# Antibody variants against a plasmid stabilization protein

The target is a plasmid stabilization protein from Pseudomonadota (residues unprefixed): MKPLRLSDEARIELLRETAYYESKREGAGKRFREAVAASFDLIRRFPAGGAPGPASTRRTKVRGFPFTVVYRDESAAVVVFAIAPDRHQPGYWLPRTD

The starting antibody Fv (heavy chain H:, light chain L:, each numbered sequentially): VH: QVQLVQSGAEVKKPGASVKVSCKASGYNLIDYVMNWMRQAPGQGLEWMGWIFPEFNAITYADKFQGRVTFTLDTSISTAYMELSRLRSDDTAVYYCAREDFLLDGVIDYWGQGTLVTVSS VL: DVVMTQSPLSLPVTLGQPASISCRSSQSLLHKNGFTYLHWYLQKPGQSPQLLIYLVSNRFSGVPDRFSGSGSGTDFTLKISRVEAEDVGVYYCMQNLKLPSTFGQGTKLEIK

Predicted structure:
Amino acid sequence: MKPLRLSDEARIELLRETAYYESKREGAGKRFREAVAASFDLIRRFPAGGAPGPASTRRTKVRGFPFTVVYRDESAAVVVFAIAPDRHQPGYWLPRTD
Amino acid sequence: QVQLVQSGAEVKKPGASVKVSCKASGYNLIDYVMNWMRQAPGQGLEWMGWIFPEFNAITYADKFQGRVTFTLDTSISTAYMELSRLRSDDTAVYYCAREDFLLDGVIDYWGQGTLVTVSS
Amino acid sequence: DVVMTQSPLSLPVTLGQPASISCRSSQSLLHKNGFTYLHWYLQKPGQSPQLLIYLVSNRFSGVPDRFSGSGSGTDFTLKISRVEAEDVGVYYCMQNLKLPSTFGQGTKLEIK
Repeated sequence: MKPLRLSDEARIELLRETAYYESKREGAGKRFREAVAASFDLIRRFPAGGAPGPASTRRTKVRGFPFTVVYRDESAAVVVFAIAPDRHQPGYWLPRTD
Repeated sequence: QVQLVQSGAEVKKPGASVKVSCKASGYNLIDYVMNWMRQAPGQGLEWMGWIFPEFNAITYADKFQGRVTFTLDTSISTAYMELSRLRSDDTAVYYCAREDFLLDGVIDYWGQGTLVTVSS
Repeated sequence: DVVMTQSPLSLPVTLGQPASISCRSSQSLLHKNGFTYLHWYLQKPGQSPQLLIYLVSNRFSGVPDRFSGSGSGTDFTLKISRVEAEDVGVYYCMQNLKLPSTFGQGTKLEIK
């Protein structure tokens, strides 16, 4: 399996959303991270399984949370560009793909 | 109490590999990011990369790509950094350091350091 | 890579006097989320680095209130209101907004 790599912005999104959920209820941040980790595992196992999108990206939902992982299968790694809120402006992460 | 205890100093010849261990206690290794840094003698600090254990996500700094490997053994709460094809300018103190999600990803605790000396 | 530049690189200080260390980044460390990803570490002689200040101005647990951080954008300052003997060591600023995370060259604080 290829390694998975987070873009700088995806890392910050993950950190902030984890902190947000934990601030609302003890343990919710951990549940959010577990759901994201499951999506990342699915992406690493089946990188072509996500729904296609702009700039040769694909997307996979985070089960149980209103978020979508935006990634691209690249030769050396699977690169995650966003942990995108479902209600965010579509494609706001496109500048991260260069 | 959070503690990171690293393996002891090593002397290596050029072309060899070194594997530095970092045993974590006082927290669950899988819940935090582990960073690796080094400090050459009389020099500043240099980031080598990180591993997100929960996500199986790894990033190596470009300078070390292809020579460094981060691994984990969660059963003994230990992180590892292996650096291959050593050369004399790899002589440095190597550090593991924890990154806390709840402090917006700040690096809050460091291991004591492992001196690696590469000499011919 | 984001270049972090500290000044001065050597800082001799008389006990009990204030000290100030400057750090400049080659690009803004402000994220659109409102946080600025600039941190300060102290490496005492023979020790590993320890966190002093995170996100510009927040003191880490156990850090004396004589330490303070300020700044914005690309210009940051660490201040020590009254230098004590235990403050001797090398101070580093560090950014983790853009990978690779980068450190300043260090400022060696000494008692003169």

Every structure and binding effect described here is predicted by computer, not measured.

## H:p.Phe55Gln and H:p.Ala57Val

H:Phe55 nestles among the target's Leu14, Arg33, Val36, Ala37 and Phe40, while H:Ala57 touches Leu4. What happens with glutamine and valine?

Result: The variant is far less likely to bind, by the model. No reliable pose emerges, perhaps because glutamine suits this largely hydrophobic patch poorly. The parent sequence stays unchanged whenever a variant ranks lower.

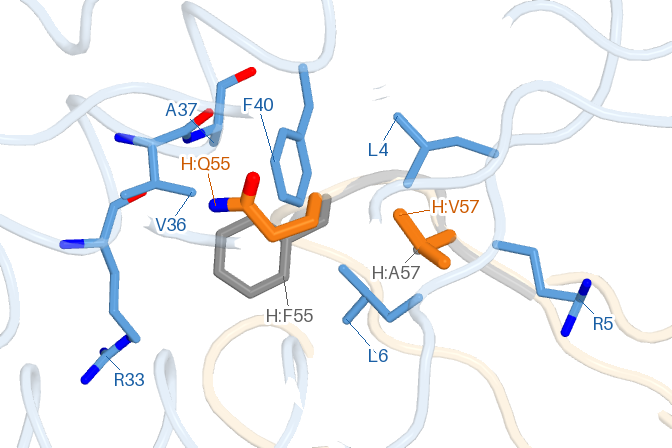
H:p.Phe55Gln and H:p.Ala57Val overlaid on the parent pose near Leu4, Val36 and Phe40, with old side chains gray, new ones orange and target residues blue. In every panel, a dashed line is a polar contact in that particular model; the description keeps to bonds found in a majority of the models.

## L:p.Phe35Ile and L:p.Lys98Glu

L:Phe35 lies against Arg16, and L:Lys98 grazes Asp8. How do isoleucine and a reversed charge fare?

Result: This pair ranks far lower, with its placement uncertain. Arg16 may miss the aromatic face, or Asp8 may repel the glutamate.

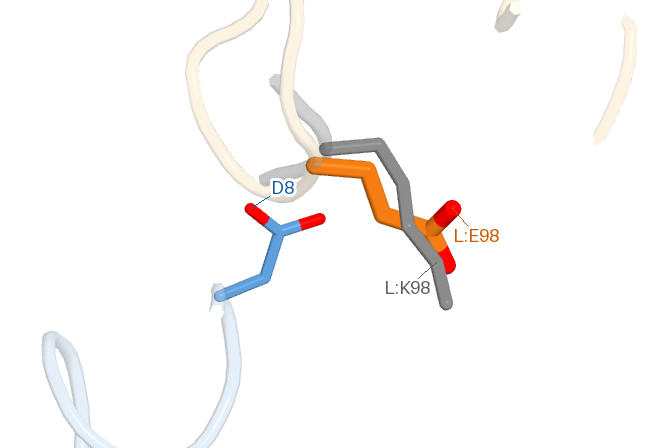
L:p.Lys98Glu beside Asp8.

## H:p.Glu54Tyr and H:p.Phe101Val

H:Glu54 forms a salt bridge with Arg33, and H:Phe101 contacts Leu15, Thr18 and Arg33. What do tyrosine and valine do here?

Result: They are expected to reduce affinity sharply. The geometry is unresolved, but losing the charge that pairs with Arg33 is a plausible cost.

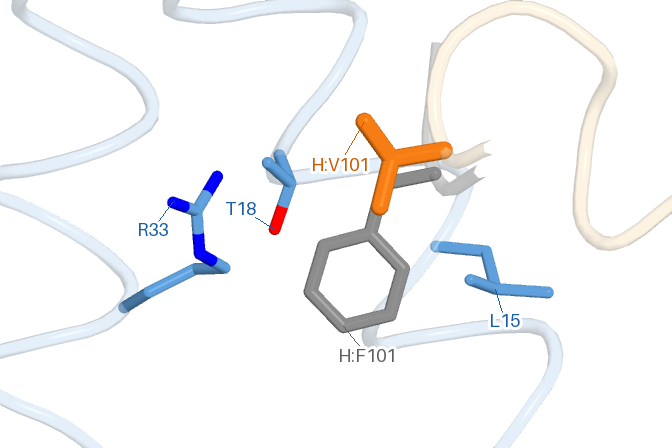
H:p.Phe101Val overlaid on the parent pose near Leu15, Thr18 and Arg33.

## H:p.Ile58Val and L:p.Leu99Phe

H:Ile58 pairs backbone to backbone with Leu4, while L:Leu99 meets Asp8 through packing and a backbone hydrogen bond. What if the first shrinks and the second grows?

Result: This is a much poorer predicted binder, lacking a dependable pose. A rigid ring might crowd Asp8.

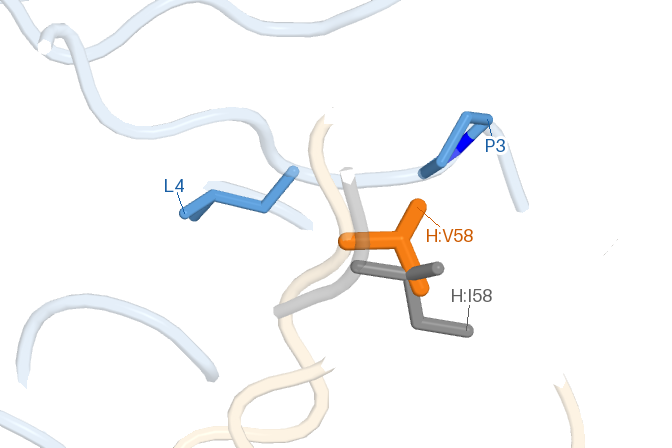
H:p.Ile58Val beside Pro3 and Leu4.

## H:p.Phe101Ile and H:p.Asp104Leu

H:Phe101 rests on Leu15, Thr18 and Arg33, and H:Asp104 forms a salt bridge with Arg16. What if both become aliphatic?

Result: The variant ranks higher and becomes the parent sequence. H:Ile101 keeps the same partners, and H:Leu104 lies along Arg16. Elsewhere, H:Glu99 gains a salt bridge with Arg11, L:Leu97 reaches Ile12, and H:Thr59 leaves Arg5. The heavy chain's third binding loop may fit the target helix better, though neither mutation can be credited alone.

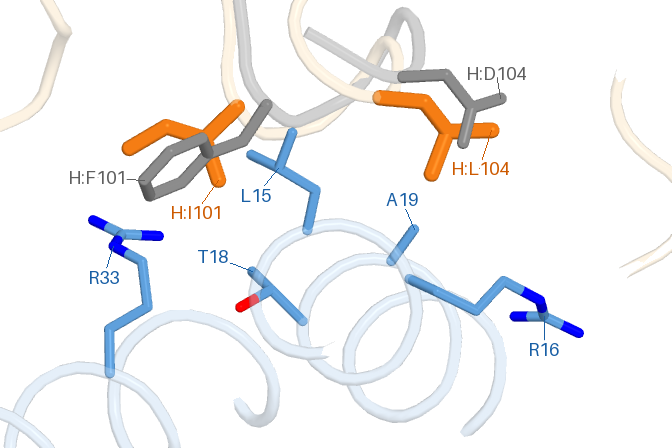
H:p.Phe101Ile and H:p.Asp104Leu among Leu15, Arg16, Thr18 and Arg33.

## H:p.Ala57Ile and H:p.Glu99Asp

H:Ala57 touches Leu4, and H:Glu99 pairs with Arg11. What follows from a bulkier hydrophobe and a shorter acid?

Result: Predicted binding is far poorer. H:Ile57 moves onto Leu6 and Arg11, while H:Asp99 holds no steady contact, probably lacking the reach. L:Lys32 also parts from the like-charged Arg96, apparently without compensating.

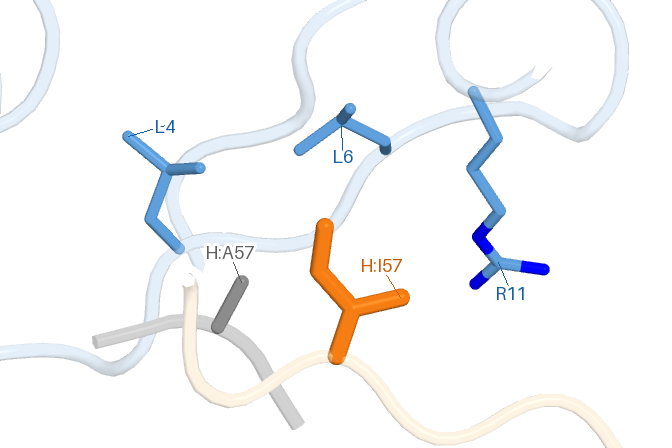
H:p.Ala57Ile near Leu4, Leu6 and Arg11.

## H:p.Ile101Gln and L:p.Leu97Tyr

H:Ile101 contacts Leu15, Thr18 and Arg33, and L:Leu97 touches Ile12. How do more polar replacements compare?

Result: They rank far lower. H:Gln101 loses Thr18, and L:Tyr97 trades Ile12 for a backbone hydrogen bond with Arg16. H:Phe52 gains Leu6, but the bridge from H:Glu99 to Arg11 disappears, suggesting a shifted interface.

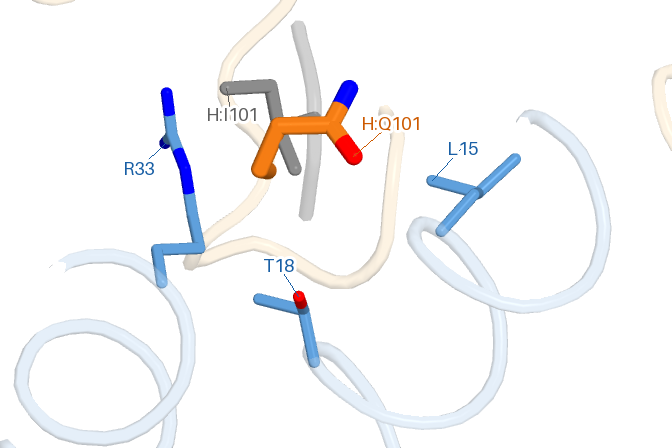
H:p.Ile101Gln near Leu15, Thr18 and Arg33.

## H:p.Asn56Trp and H:p.Leu102Trp

H:Asn56 only brushes Leu4 and Arg44, while H:Leu102 leans on Glu22. What does tryptophan do at both sites?

Result: By the model, binding is much less likely, and no clear arrangement appears. Either ring may be too bulky.

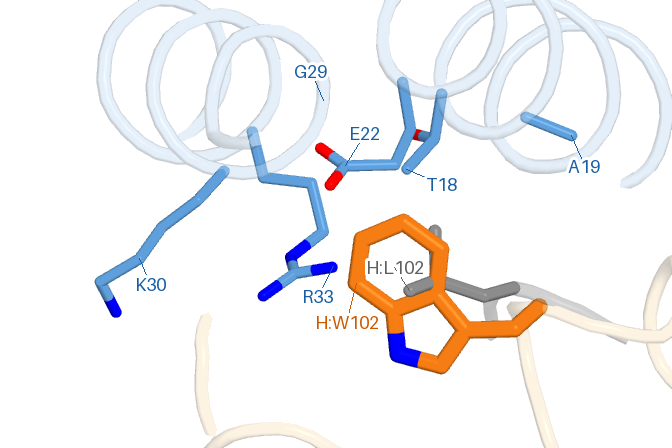
H:p.Leu102Trp near Thr18, Glu22, Lys30 and Arg33.

## H:p.Ala57Ile and H:p.Gly105Ser

H:Ala57 sits against Leu4, and H:Gly105 skims Arg11 and Leu15. What if both grow?

Result: The pair is expected to reduce affinity. H:Ile57 adds Leu6 and Phe40, H:Phe52 reaches Leu15, and H:Phe55 and H:Asn56 gain backbone hydrogen bonds with Arg44. However, H:Ser105 skims only Leu15, L:Leu99 loses its packing against Asp8, and H:Glu99 loses Arg11. That salt bridge may matter more than the added contacts.

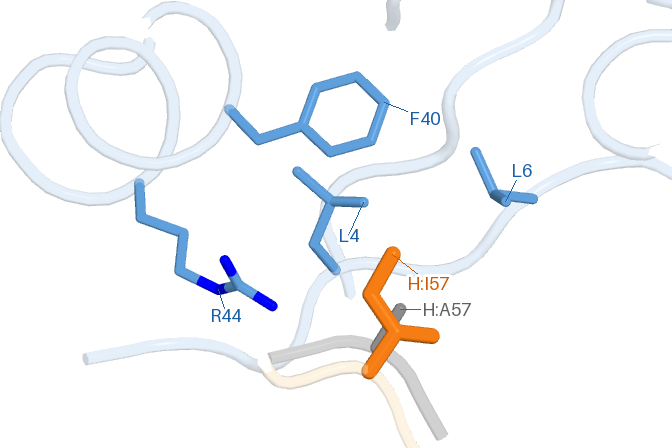
H:p.Ala57Ile among Leu4, Leu6, Phe40 and Arg44.

## H:p.Asp31Arg and H:p.Leu104Ile

H:Asp31 forms salt bridges with Lys30 and Arg33, and H:Leu104 contacts Arg16. What comes of reversing the charge and moving the branch point?

Result: The variant ranks far lower and cannot be placed reliably. Arginine facing two positive residues suggests repulsion.

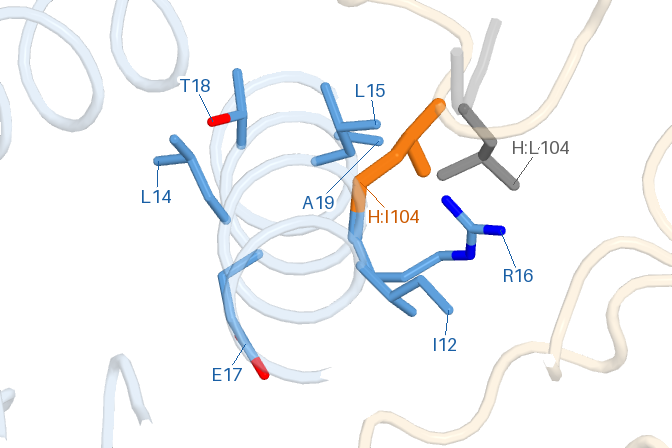
H:p.Leu104Ile near Leu15, Arg16 and Ala19.

## H:p.Glu99Leu and H:p.Ile101Gln

H:Glu99 pairs with Arg11, while H:Ile101 covers Leu15, Thr18 and Arg33. What if the first turns nonpolar and the second polar?

Result: A far poorer predicted binder emerges, without a trustworthy pose. Leucine cannot form the salt bridge, and glutamine probably packs less well.

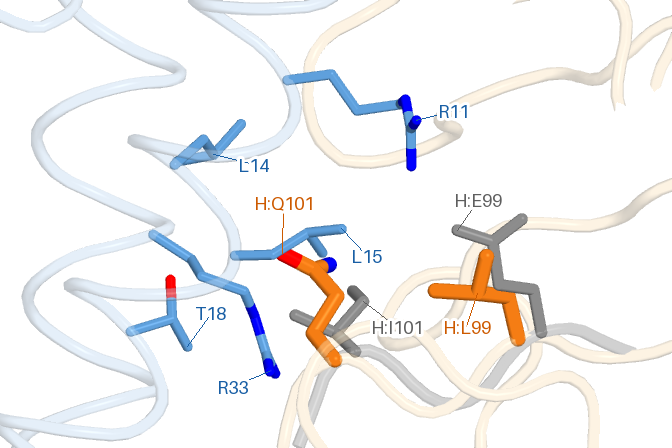
H:p.Glu99Leu and H:p.Ile101Gln near Arg11, Leu15, Thr18 and Arg33.

## H:p.Asn56Asp and L:p.Leu97Met

H:Asn56 grazes Leu4 and Arg44, and L:Leu97 meets Ile12. How do the similarly sized aspartate and methionine fare?

Result: They are expected to reduce affinity greatly. The pose is uncertain, and the parent's contacts offer no clear explanation.

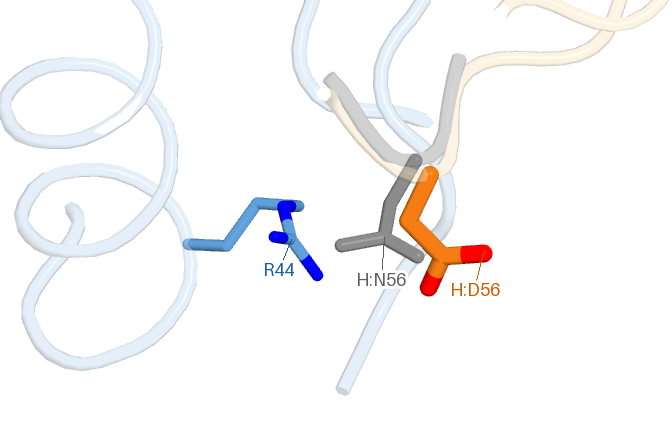
H:p.Asn56Asp overlaid on the parent pose beside Arg44.

## H:p.Leu104Asp and L:p.Leu97Gly

H:Leu104 lies along Arg16, and L:Leu97 against Ile12. What if aspartate returns and the second side chain is removed?

Result: This combination ranks far lower. H:Asp104 touches Arg16 without regaining its salt bridge, and L:Gly97 scarcely reaches Ile12. Lost hydrophobic contact is a likely cause.

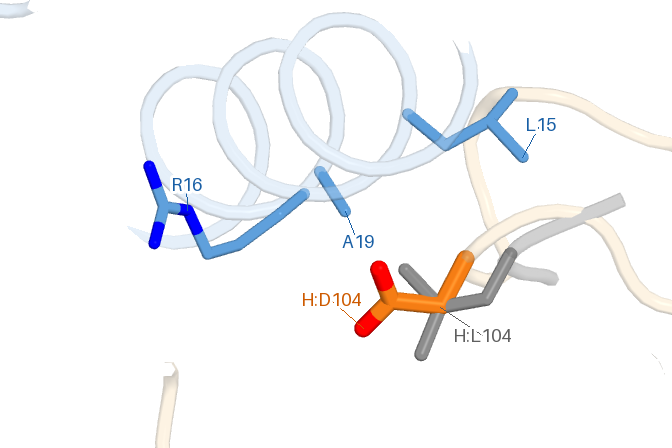
H:p.Leu104Asp near Leu15, Arg16 and Ala19.

## H:p.Ala57Arg and L:p.His31Ala

H:Ala57 touches Leu4, while L:His31 hydrogen-bonds to Glu9 and rests on Ile12. What do arginine and alanine bring?

Result: The model finds binding far less likely and settles on no pose. Alanine cannot make histidine's side-chain bond, and arginine may fit poorly beside Leu4.

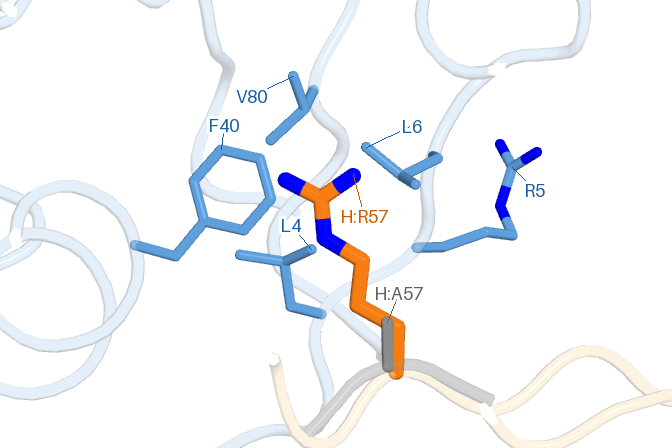
H:p.Ala57Arg overlaid on the parent pose near Leu4, Leu6 and Phe40.

## H:p.Phe52Trp and L:p.Ser101Phe

H:Phe52 contacts Leu14, and L:Ser101 has no steady partner. What happens with larger, aromatic residues at both?

Result: The pair is expected to enhance affinity and joins the parent sequence. H:Trp52 spans Leu6, Leu14 and Leu15, L:Phe101 lies against Arg11, and H:Leu102 gains Thr18. Either ring, or both, may fill unused space.

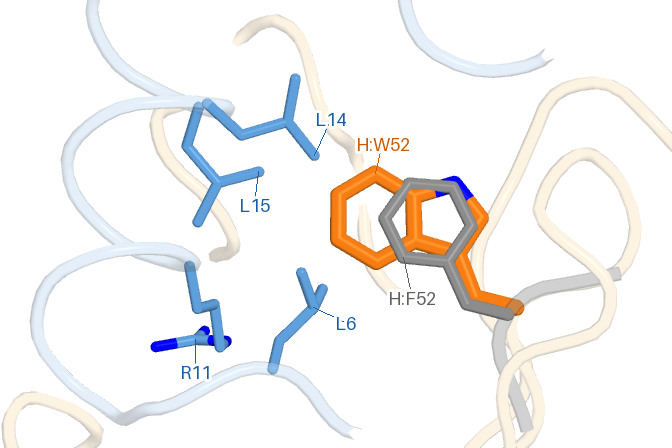
H:p.Phe52Trp among Leu6, Arg11, Leu14 and Leu15.

## H:p.Ile101Asp and L:p.Phe101Tyr

H:Ile101 touches Leu15, Thr18 and Arg33, and L:Phe101 meets Arg11. What follows from adding a charge and a hydroxyl?

Result: The variant ranks far lower, with no convincing pose. Burying aspartate beside Leu15 may be costly despite the nearby Arg33.

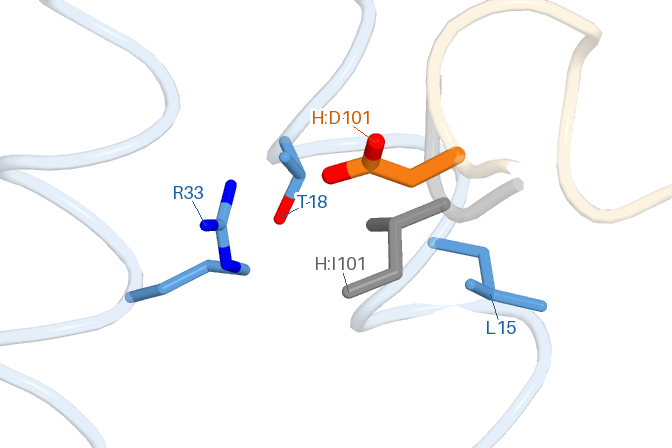
H:p.Ile101Asp overlaid on the parent pose near Leu15, Thr18 and Arg33.

## H:p.Asp31Ser and L:p.Leu99Ser

H:Asp31 now forms a salt bridge with Lys30, and L:Leu99 rests against Asp8. How do two serines compare?

Result: This is a better predicted binder, and both mutations are kept. L:Ser99 hydrogen-bonds to Asp8 through backbone and side chain, H:Ser31 merely brushes Arg33, and H:Leu102 loses Thr18. A polar partner for Asp8 may outweigh the lost bridge, although the serines are not tested separately.

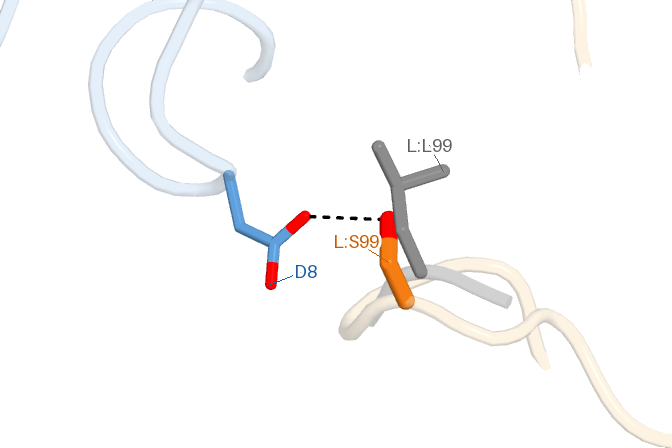
L:p.Leu99Ser beside Asp8.

## What the target wants from a binder

The last variant is the best overall and ranks far higher than the start, carrying H:p.Asp31Ser, H:p.Phe52Trp, H:p.Phe101Ile, H:p.Asp104Leu, L:p.Leu99Ser and L:p.Ser101Phe. Its interface is confidently predicted.

Final sequence: VH: QVQLVQSGAEVKKPGASVKVSCKASGYNLISYVMNWMRQAPGQGLEWMGWIWPEFNAITYADKFQGRVTFTLDTSISTAYMELSRLRSDDTAVYYCAREDILLLGVIDYWGQGTLVTVSS VL: DVVMTQSPLSLPVTLGQPASISCRSSQSLLHKNGFTYLHWYLQKPGQSPQLLIYLVSNRFSGVPDRFSGSGSGTDFTLKISRVEAEDVGVYYCMQNLKSPFTFGQGTKLEIK

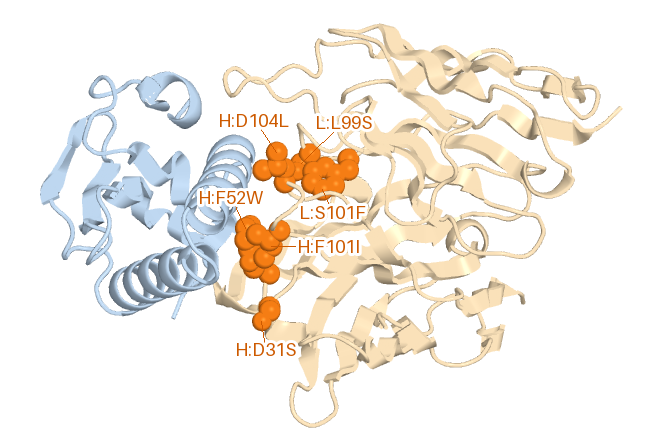
The final complex, with the target pale blue, the binder pale orange and side chains that differ from the start as orange spheres.

The predictions favor aromatics at H:52 and H:55 over the hydrophobic patch that includes Leu6, Leu14, Val36 and Phe40. Along the target helix, they favor aliphatic residues: H:Ile101 on Leu15 and Thr18, H:Leu104 on Arg16, and L:Leu97 on Ile12.

The target's arginines appear to welcome both charge pairing and packing. The favored design offers glutamates at H:54 and H:99 to Arg33 and Arg11, and phenylalanines at L:35 and L:101 to Arg16 and Arg11. The acidic Asp8 and Glu9 receive hydrogen bonds from L:Ser99 and L:His31.

Because the mutations come in pairs, advice on any single position is an inference. With that caution, the predictions disfavor polar residues at H:55 and H:101, enlarging H:Ala57, a positive charge at H:31, and changes that separate H:Glu99 from Arg11.